A binder for this site on the stress-response A/B barrel domain-containing protein from Sordariomycetes faced a mixed chemical problem. Two helices and a loop presented small nonpolar side chains among polar and charged ones, which are costly to strip of water.

Target sequence: MTNRRLNNSCTTSILCFQITKMTVTHIVLLSFKASISQEDVKAACARFVGLKDACVDPKSGSPYILSLKGGKDNSPEGLQNGLSHGFVVEFASAADRDYYVSNDPAHQSFVKSIDGVVDKLTVLDFENGEF

Starting nanobody: QVQLVESGGGLVQAGGSLRLSCAASGRLSNILHMGWFRQAPGKEREFVAVVIWETGYTDYAHSVKGRFTISRDNAKNTVYLQMNSLKPEDTAVYYCAVHDLDDYGAAYRYWGQGTQVTVSS

Predicted starting complex, target first:
Amino acid sequence: MTNRRLNNSCTTSILCFQITKMTVTHIVLLSFKASISQEDVKAACARFVGLKDACVDPKSGSPYILSLKGGKDNSPEGLQNGLSHGFVVEFASAADRDYYVSNDPAHQSFVKSIDGVVDKLTVLDFENGEF
Amino acid sequence: QVQLVESGGGLVQAGGSLRLSCAASGRLSNILHMGWFRQAPGKEREFVAVVIWETGYTDYAHSVKGRFTISRDNAKNTVYLQMNSLKPEDTAVYYCAVHDLDDYGAAYRYWGQGTQVTVSS
């Protein structure tokens, strides 16, 4: 299987393929300790979403996270398993995800800032279509 | 206001060594990383080396790997570049830069004035 990127100039019915690295989806599901105020919950979530801008590649100086979305659970199905908030981070490559989790100082600062605030944490990573 | 002051440049013969220093001062809330860049005449500025401030993790441009070593002194807010086995191709103005936690988006808002390194053959 190959990654596909379409652009405005691809004018034939034959598929225009470029060999691209597989994007990585990084999912973080968490809950907060009951003692943590709603104000502090919102602040932690804002810091998490802010990582999209704060995480930069030190060689280029440019942000490398493709997308970062997050929110409070509103599912009616009752299958949250005690988790209350979800965040979805998209990386262009496994190398970018590896840098984020292991070396990015903005990410490391965020992780330290939520120490003692988070109750449950579940993380799953995948490449789209890889089952 | 943040200031970065480089020192240690000069003229050296090929195969020689120099050690650059860069001290950061002023209002810094949390240094995330500091790095060295260089610009030769008529060329774009290029990345040389970076150190992640808290952990000491380092990375280098391919052209200097194995010859240059970046290090830091957290207590002095100072980064160093030890340059060994210098080549004429290393001739450039070397700039220090810092990325601080308060600088969302683009990294490296603060740069030093540059220090000239000239390697004669």

None of these binders was made or assayed; all structures and outcomes were computed. Each candidate was built on, and compared with, the incumbent, the best design so far. Numbering runs sequentially along each chain, without an antibody scheme, and residues are the binder's unless labelled as the target's.

## Candidate 1: position 33

With H to F at position 33, in CDR1, the candidate ranked far better and became the incumbent. H33 had rested against target P58, whereas F33 reached target V56 as well. A wholly nonpolar ring probably suited these hydrophobic loop residues better than imidazole.

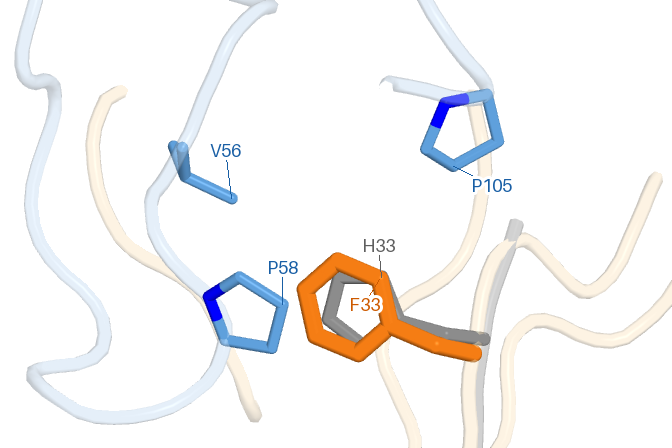
H (gray) to F (orange) at position 33, with target V56, P58 and P105 in blue. These views use one predicted model apiece and draw its polar contacts as dashes; only those that persist from model to model count as bonds in the text.

## Candidate 2: positions 52 and 101

Combining I to Y at position 52 (CDR2) with L to H at position 101 (CDR3) was predicted to impair binding greatly. Y52 kept isoleucine's contact with target P105, added target P58, Y99 and N103, and hydrogen-bonded to that tyrosine. H101, like leucine, only grazed target S109. However, E54 lost its salt bridge to target K112, and Y57 left target N103. Neither substitution could be blamed individually, and both were dropped.

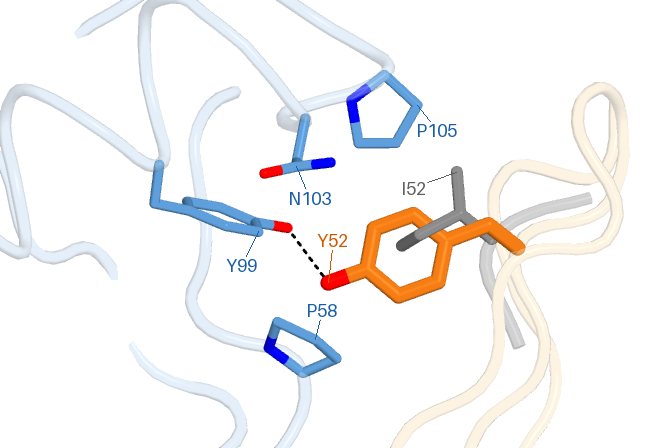
I to Y at position 52, with target P58, Y99, N103 and P105.

## Candidate 3: position 99

H to F at position 99, in CDR3, ranked worse, so the incumbent stood. F99 retained target V56 and added target G61, but the nanobody shifted. Despite gains elsewhere, A107 lost its contact with target V56 and its backbone hydrogen bond to target G61, which may have tipped the balance.

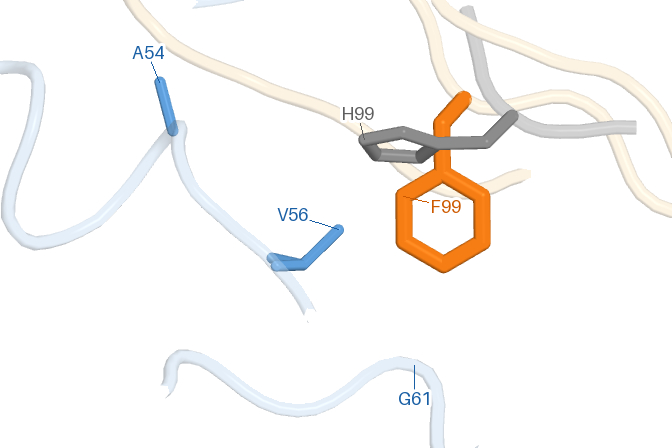
H to F at position 99, with target A54, V56 and G61.

## Candidate 4: positions 50 and 99

After V to A at position 50 (CDR2) and H to F at position 99, the modelled interface deteriorated sharply, and the pair was discarded. The pose shifted, with the same losses as for F99 alone. V50 had leaned on target P58, which alanine scarcely reached. Although framework F47 now met that proline, the shortened side chain plausibly explained the extra penalty.

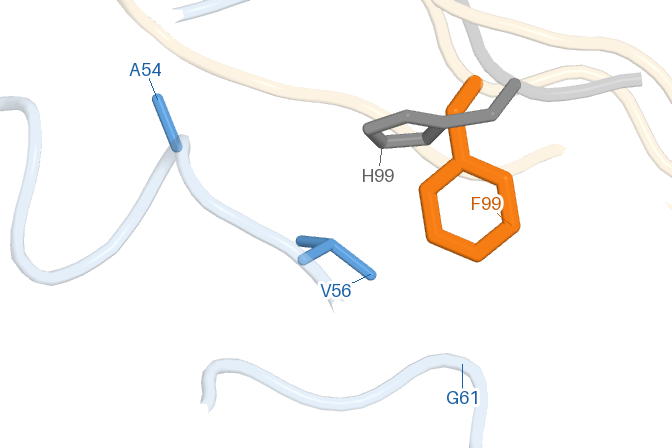
H to F at position 99, beside target A54, V56 and G61.

## Candidate 5: positions 52 and 99

Together, I to Y at position 52 and H to F at position 99 were expected to enhance affinity, and both were carried forward. Y52 kept target P105 while packing against and hydrogen-bonding to target Y99; F99 stayed on target V56. In the shifted pose, N30 hydrogen-bonded to target S109 and L101 met target A106, though the E54 salt bridge disappeared. Since F99 alone had ranked worse, Y52 apparently helped, by itself or cooperatively.

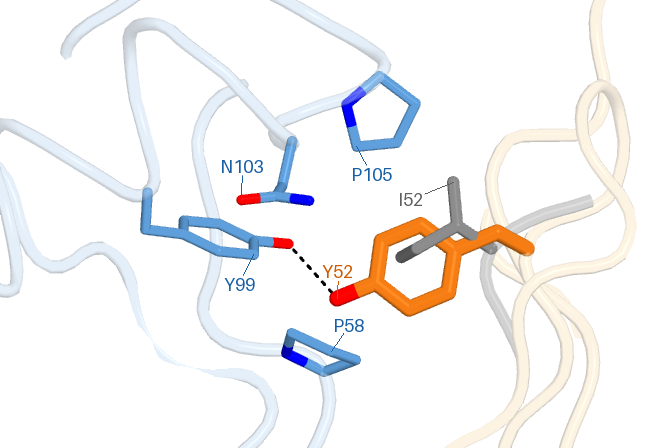
I to Y at position 52, beside target P58, Y99, N103 and P105.

## Candidate 6: positions 52 and 101

The candidate with Y to W at position 52 and L to F at position 101 ranked far worse and was rejected. The original residues had touched target Y99, P105 and A106. Larger rings may have crowded this surface, but the variant could not be placed reliably enough to tell.

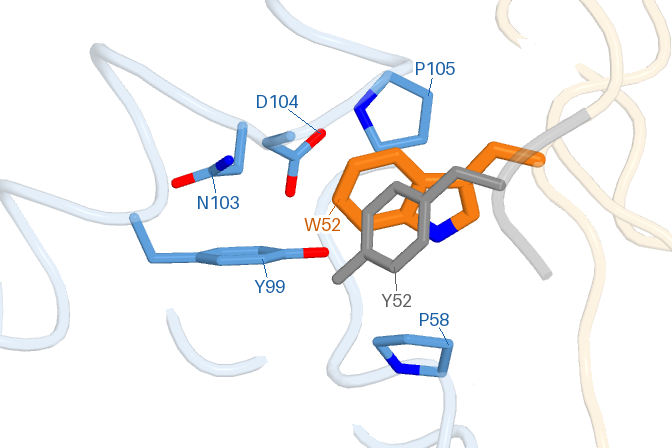
Y to W at position 52, with target Y99, N103 and P105.

## Candidate 7: positions 59 and 99

D to N at position 59 (CDR2), with F to L at position 99, was expected to reduce affinity greatly; neither was kept. The pair removed the charge that had paired with target K59 and the ring on target V56. The resulting pose was uncertain, as was each loss's share.

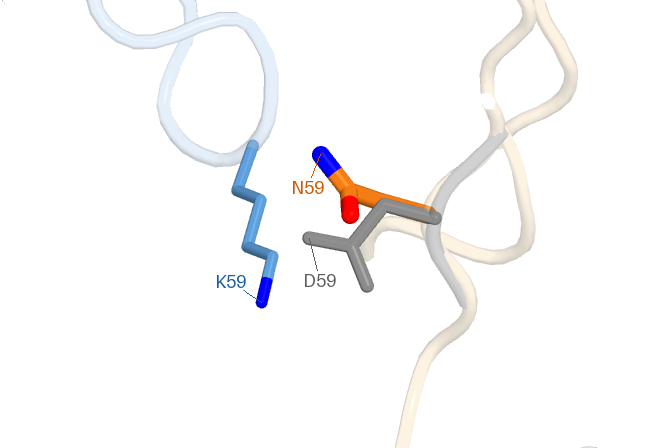
D to N at position 59, overlaid on the earlier pose, with target K59.

## Candidate 8: positions 32 and 52

With L to G at position 32 (CDR1) and Y to I at position 52, the modelled interaction got weaker, leaving the incumbent unchanged. L32 had covered target P105 and A106, while glycine merely brushed the proline. I52 touched target Y99 and N103 but lacked tyrosine's hydrogen bond. Either loss could have mattered, and new contacts from T55 and Y57 to target N103 did not compensate.

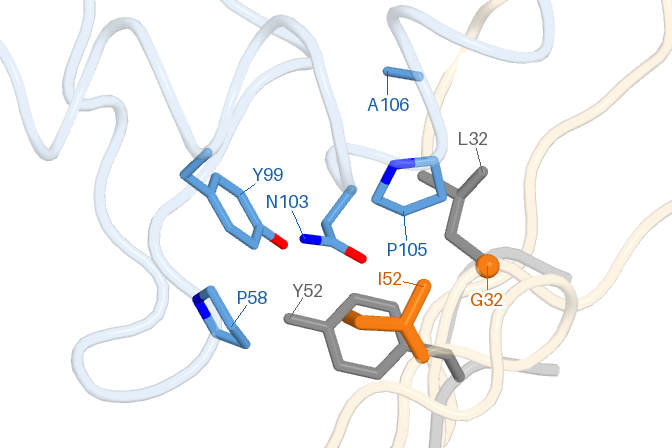
L to G at position 32 and Y to I at position 52, with target Y99, P105 and A106.

## Candidate 9: positions 52 and 54

Y to S at position 52, plus E to D at position 54, ranked far worse and was set aside. Neither shorter CDR2 side chain held a lasting contact. E54 had only skimmed target K112, so losing the ring against target Y99 and P105 seemed likelier to matter, though this was not isolated.

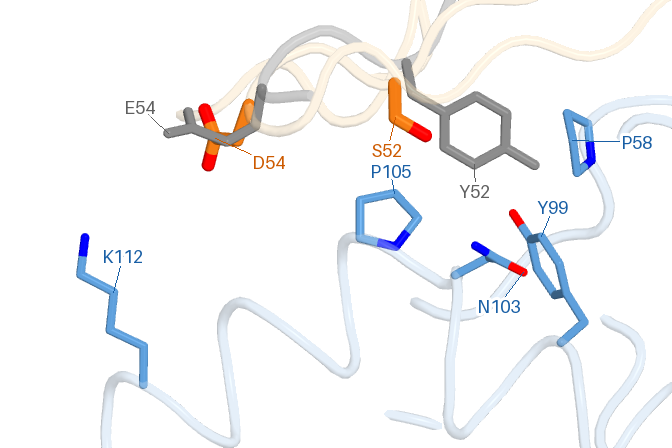
Y to S at position 52 and E to D at position 54, with target Y99, P105 and K112.

## Candidate 10: position 59

Substituting D to W at position 59 was predicted to impair binding severely, so aspartate stayed. No dependable pose emerged. A neutral indole cannot replace the salt bridge to target K59, and its bulk may have added to the cost.

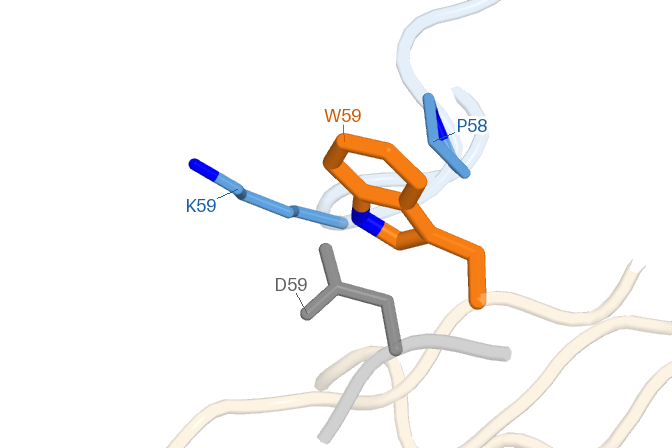
D to W at position 59, with target P58 and K59.

## Candidate 11: positions 99 and 105

Following F to W at position 99 and G to L at position 105, both in CDR3, the modelled interface deteriorated, and the incumbent remained. W99 touched target G61 instead of target V56. Glycine had lain loosely near target G50 and A54, whereas leucine reached target R47 and F110. Perhaps that new packing could not repay the lost valine contact.

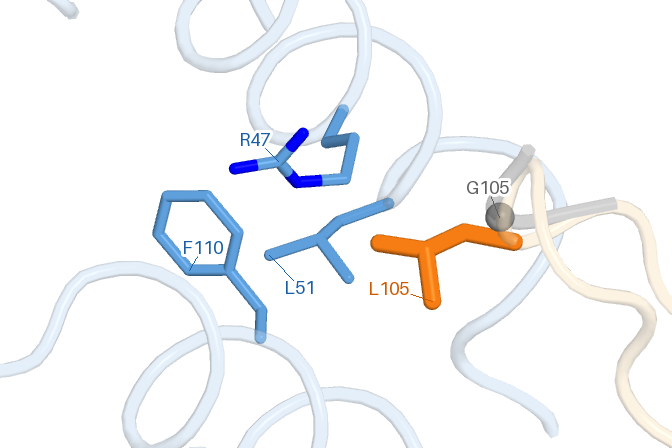
G to L at position 105, with target R47, L51 and F110.

## Candidate 12: positions 59 and 108

With D to E at position 59 and Y to K at position 108 (CDR3), the modelled interaction got stronger, giving a new incumbent. E59 preserved the salt bridge to target K59, while position 108 had no stable contact before or after. Elsewhere, F99 gained target P58, L101 gained target A54, and A107 formed a backbone hydrogen bond with target D53. Glutamate's longer reach may have let CDR3 settle, but K108 could also have contributed.

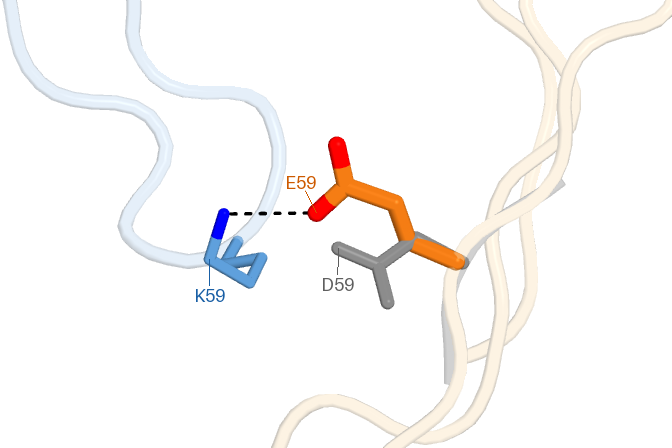
D to E at position 59, with target K59.

## Candidate 13: positions 33 and 109

Pairing F to P at position 33 with R to T at position 109 (CDR3) ranked far worse; neither was adopted. F33 by then lay against target P58 and P105, while R109 only grazed target S60 and G61. Proline removed the aromatic surface and may have distorted CDR1, although no reliable pose confirmed this.

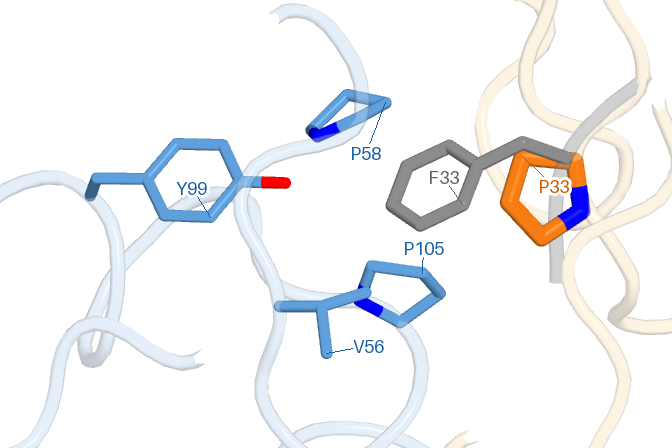
F to P at position 33, overlaid on the earlier pose, with target V56, P58, Y99 and P105.

## Candidate 14: position 52

Y to P at position 52 was expected to reduce affinity markedly, and tyrosine was retained. Proline gave up target Y99 and P105 and hardly reached target N103. New hydrogen bonds from T55 and Y57 did not rescue it, suggesting that tyrosine's contacts mattered or that proline strained the loop.

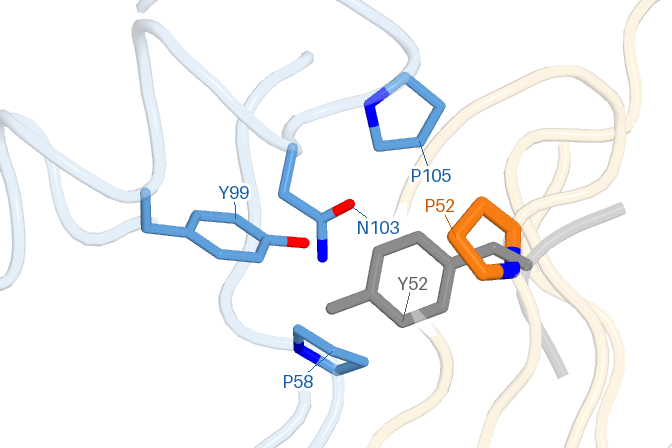
Y to P at position 52, with target P58, Y99, N103 and P105.

## Candidate 15: positions 32 and 99

L to K at position 32 and F to G at position 99 together ranked far worse and were discarded. A charge replaced the leucine on target P105 and A106, and the ring covering target V56, P58 and G61 vanished. Both plausibly cost nonpolar packing, but the new arrangement was unresolved.

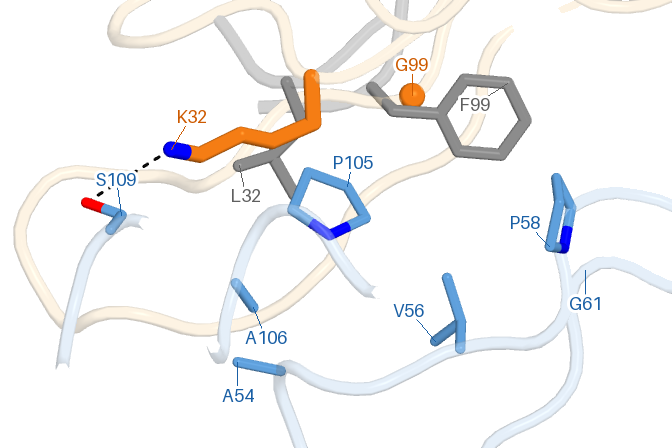
L to K at position 32 and F to G at position 99, with target V56, P58, P105 and A106.

## Candidate 16: positions 33 and 107

F to G at position 33, alongside A to Y at position 107 (CDR3), was predicted to impair binding greatly and was rejected. Glycine removed the ring from the two target prolines. A107 had fitted against target A54 and V56 with its backbone bonded to target D53, perhaps leaving little room for tyrosine. Without a trustworthy pose, both explanations remained tentative.

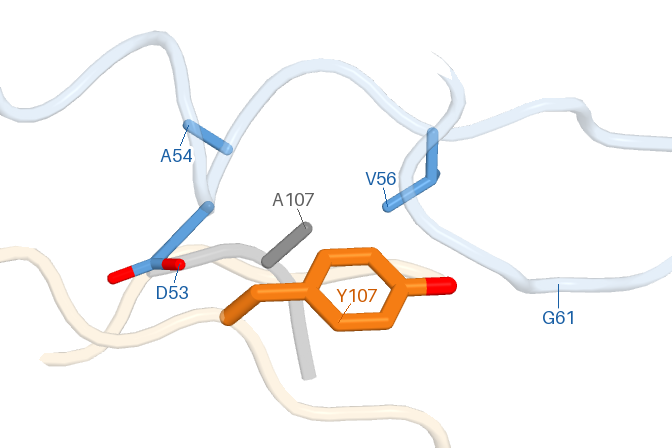
A to Y at position 107, with target D53, A54, V56 and G61.

## Candidate 17: position 55

T to I at position 55, in CDR2, left the ranking essentially unchanged, so the incumbent stayed. Threonine had only brushed target Q108, and isoleucine made no persistent contact, consistent with a peripheral position.

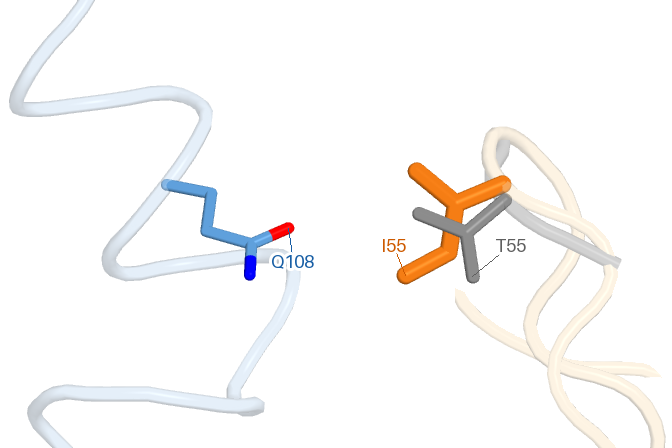
T to I at position 55, with target Q108.

## What the predictions favored

Candidate 12 was the overall best, ranking far better than the start, with a confidently predicted interface. It carried F33, Y52, E59, F99 and K108.

Final sequence: QVQLVESGGGLVQAGGSLRLSCAASGRLSNILFMGWFRQAPGKEREFVAVVYWETGYTEYAHSVKGRFTISRDNAKNTVYLQMNSLKPEDTAVYYCAVFDLDDYGAAKRYWGQGTQVTVSS

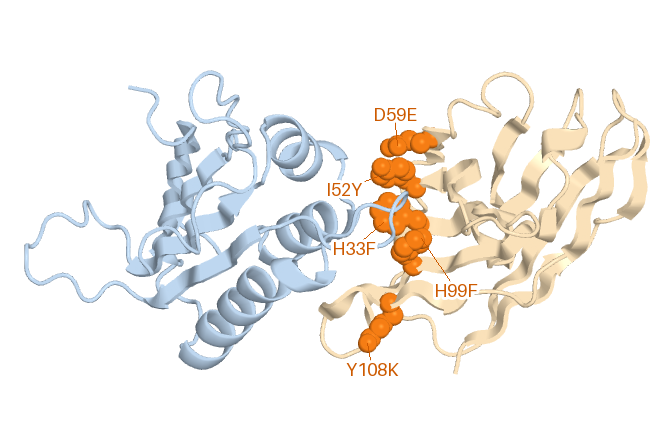
The final complex, with the target pale blue, the binder pale orange and substituted side chains as orange spheres.

The predictions favored nonpolar cover for the target's prolines and their neighbors: F33 across target P58 and P105, L32 on target P105 and A106, and V50 on target P58. Position 52 did best with tyrosine, which offered target Y99 both a ring and a hydrogen bond. Phenylalanine at position 99 covered the target loop, but was favored only alongside Y52. L101 and the small A107 completed the packing around target A54, and an acidic residue at position 59 matched target K59.

The predictions disfavored candidates that shrank these side chains, introduced proline or larger rings among them, or removed the charge at position 59. Many of those substitutions came in pairs, so their individual costs remained uncertain.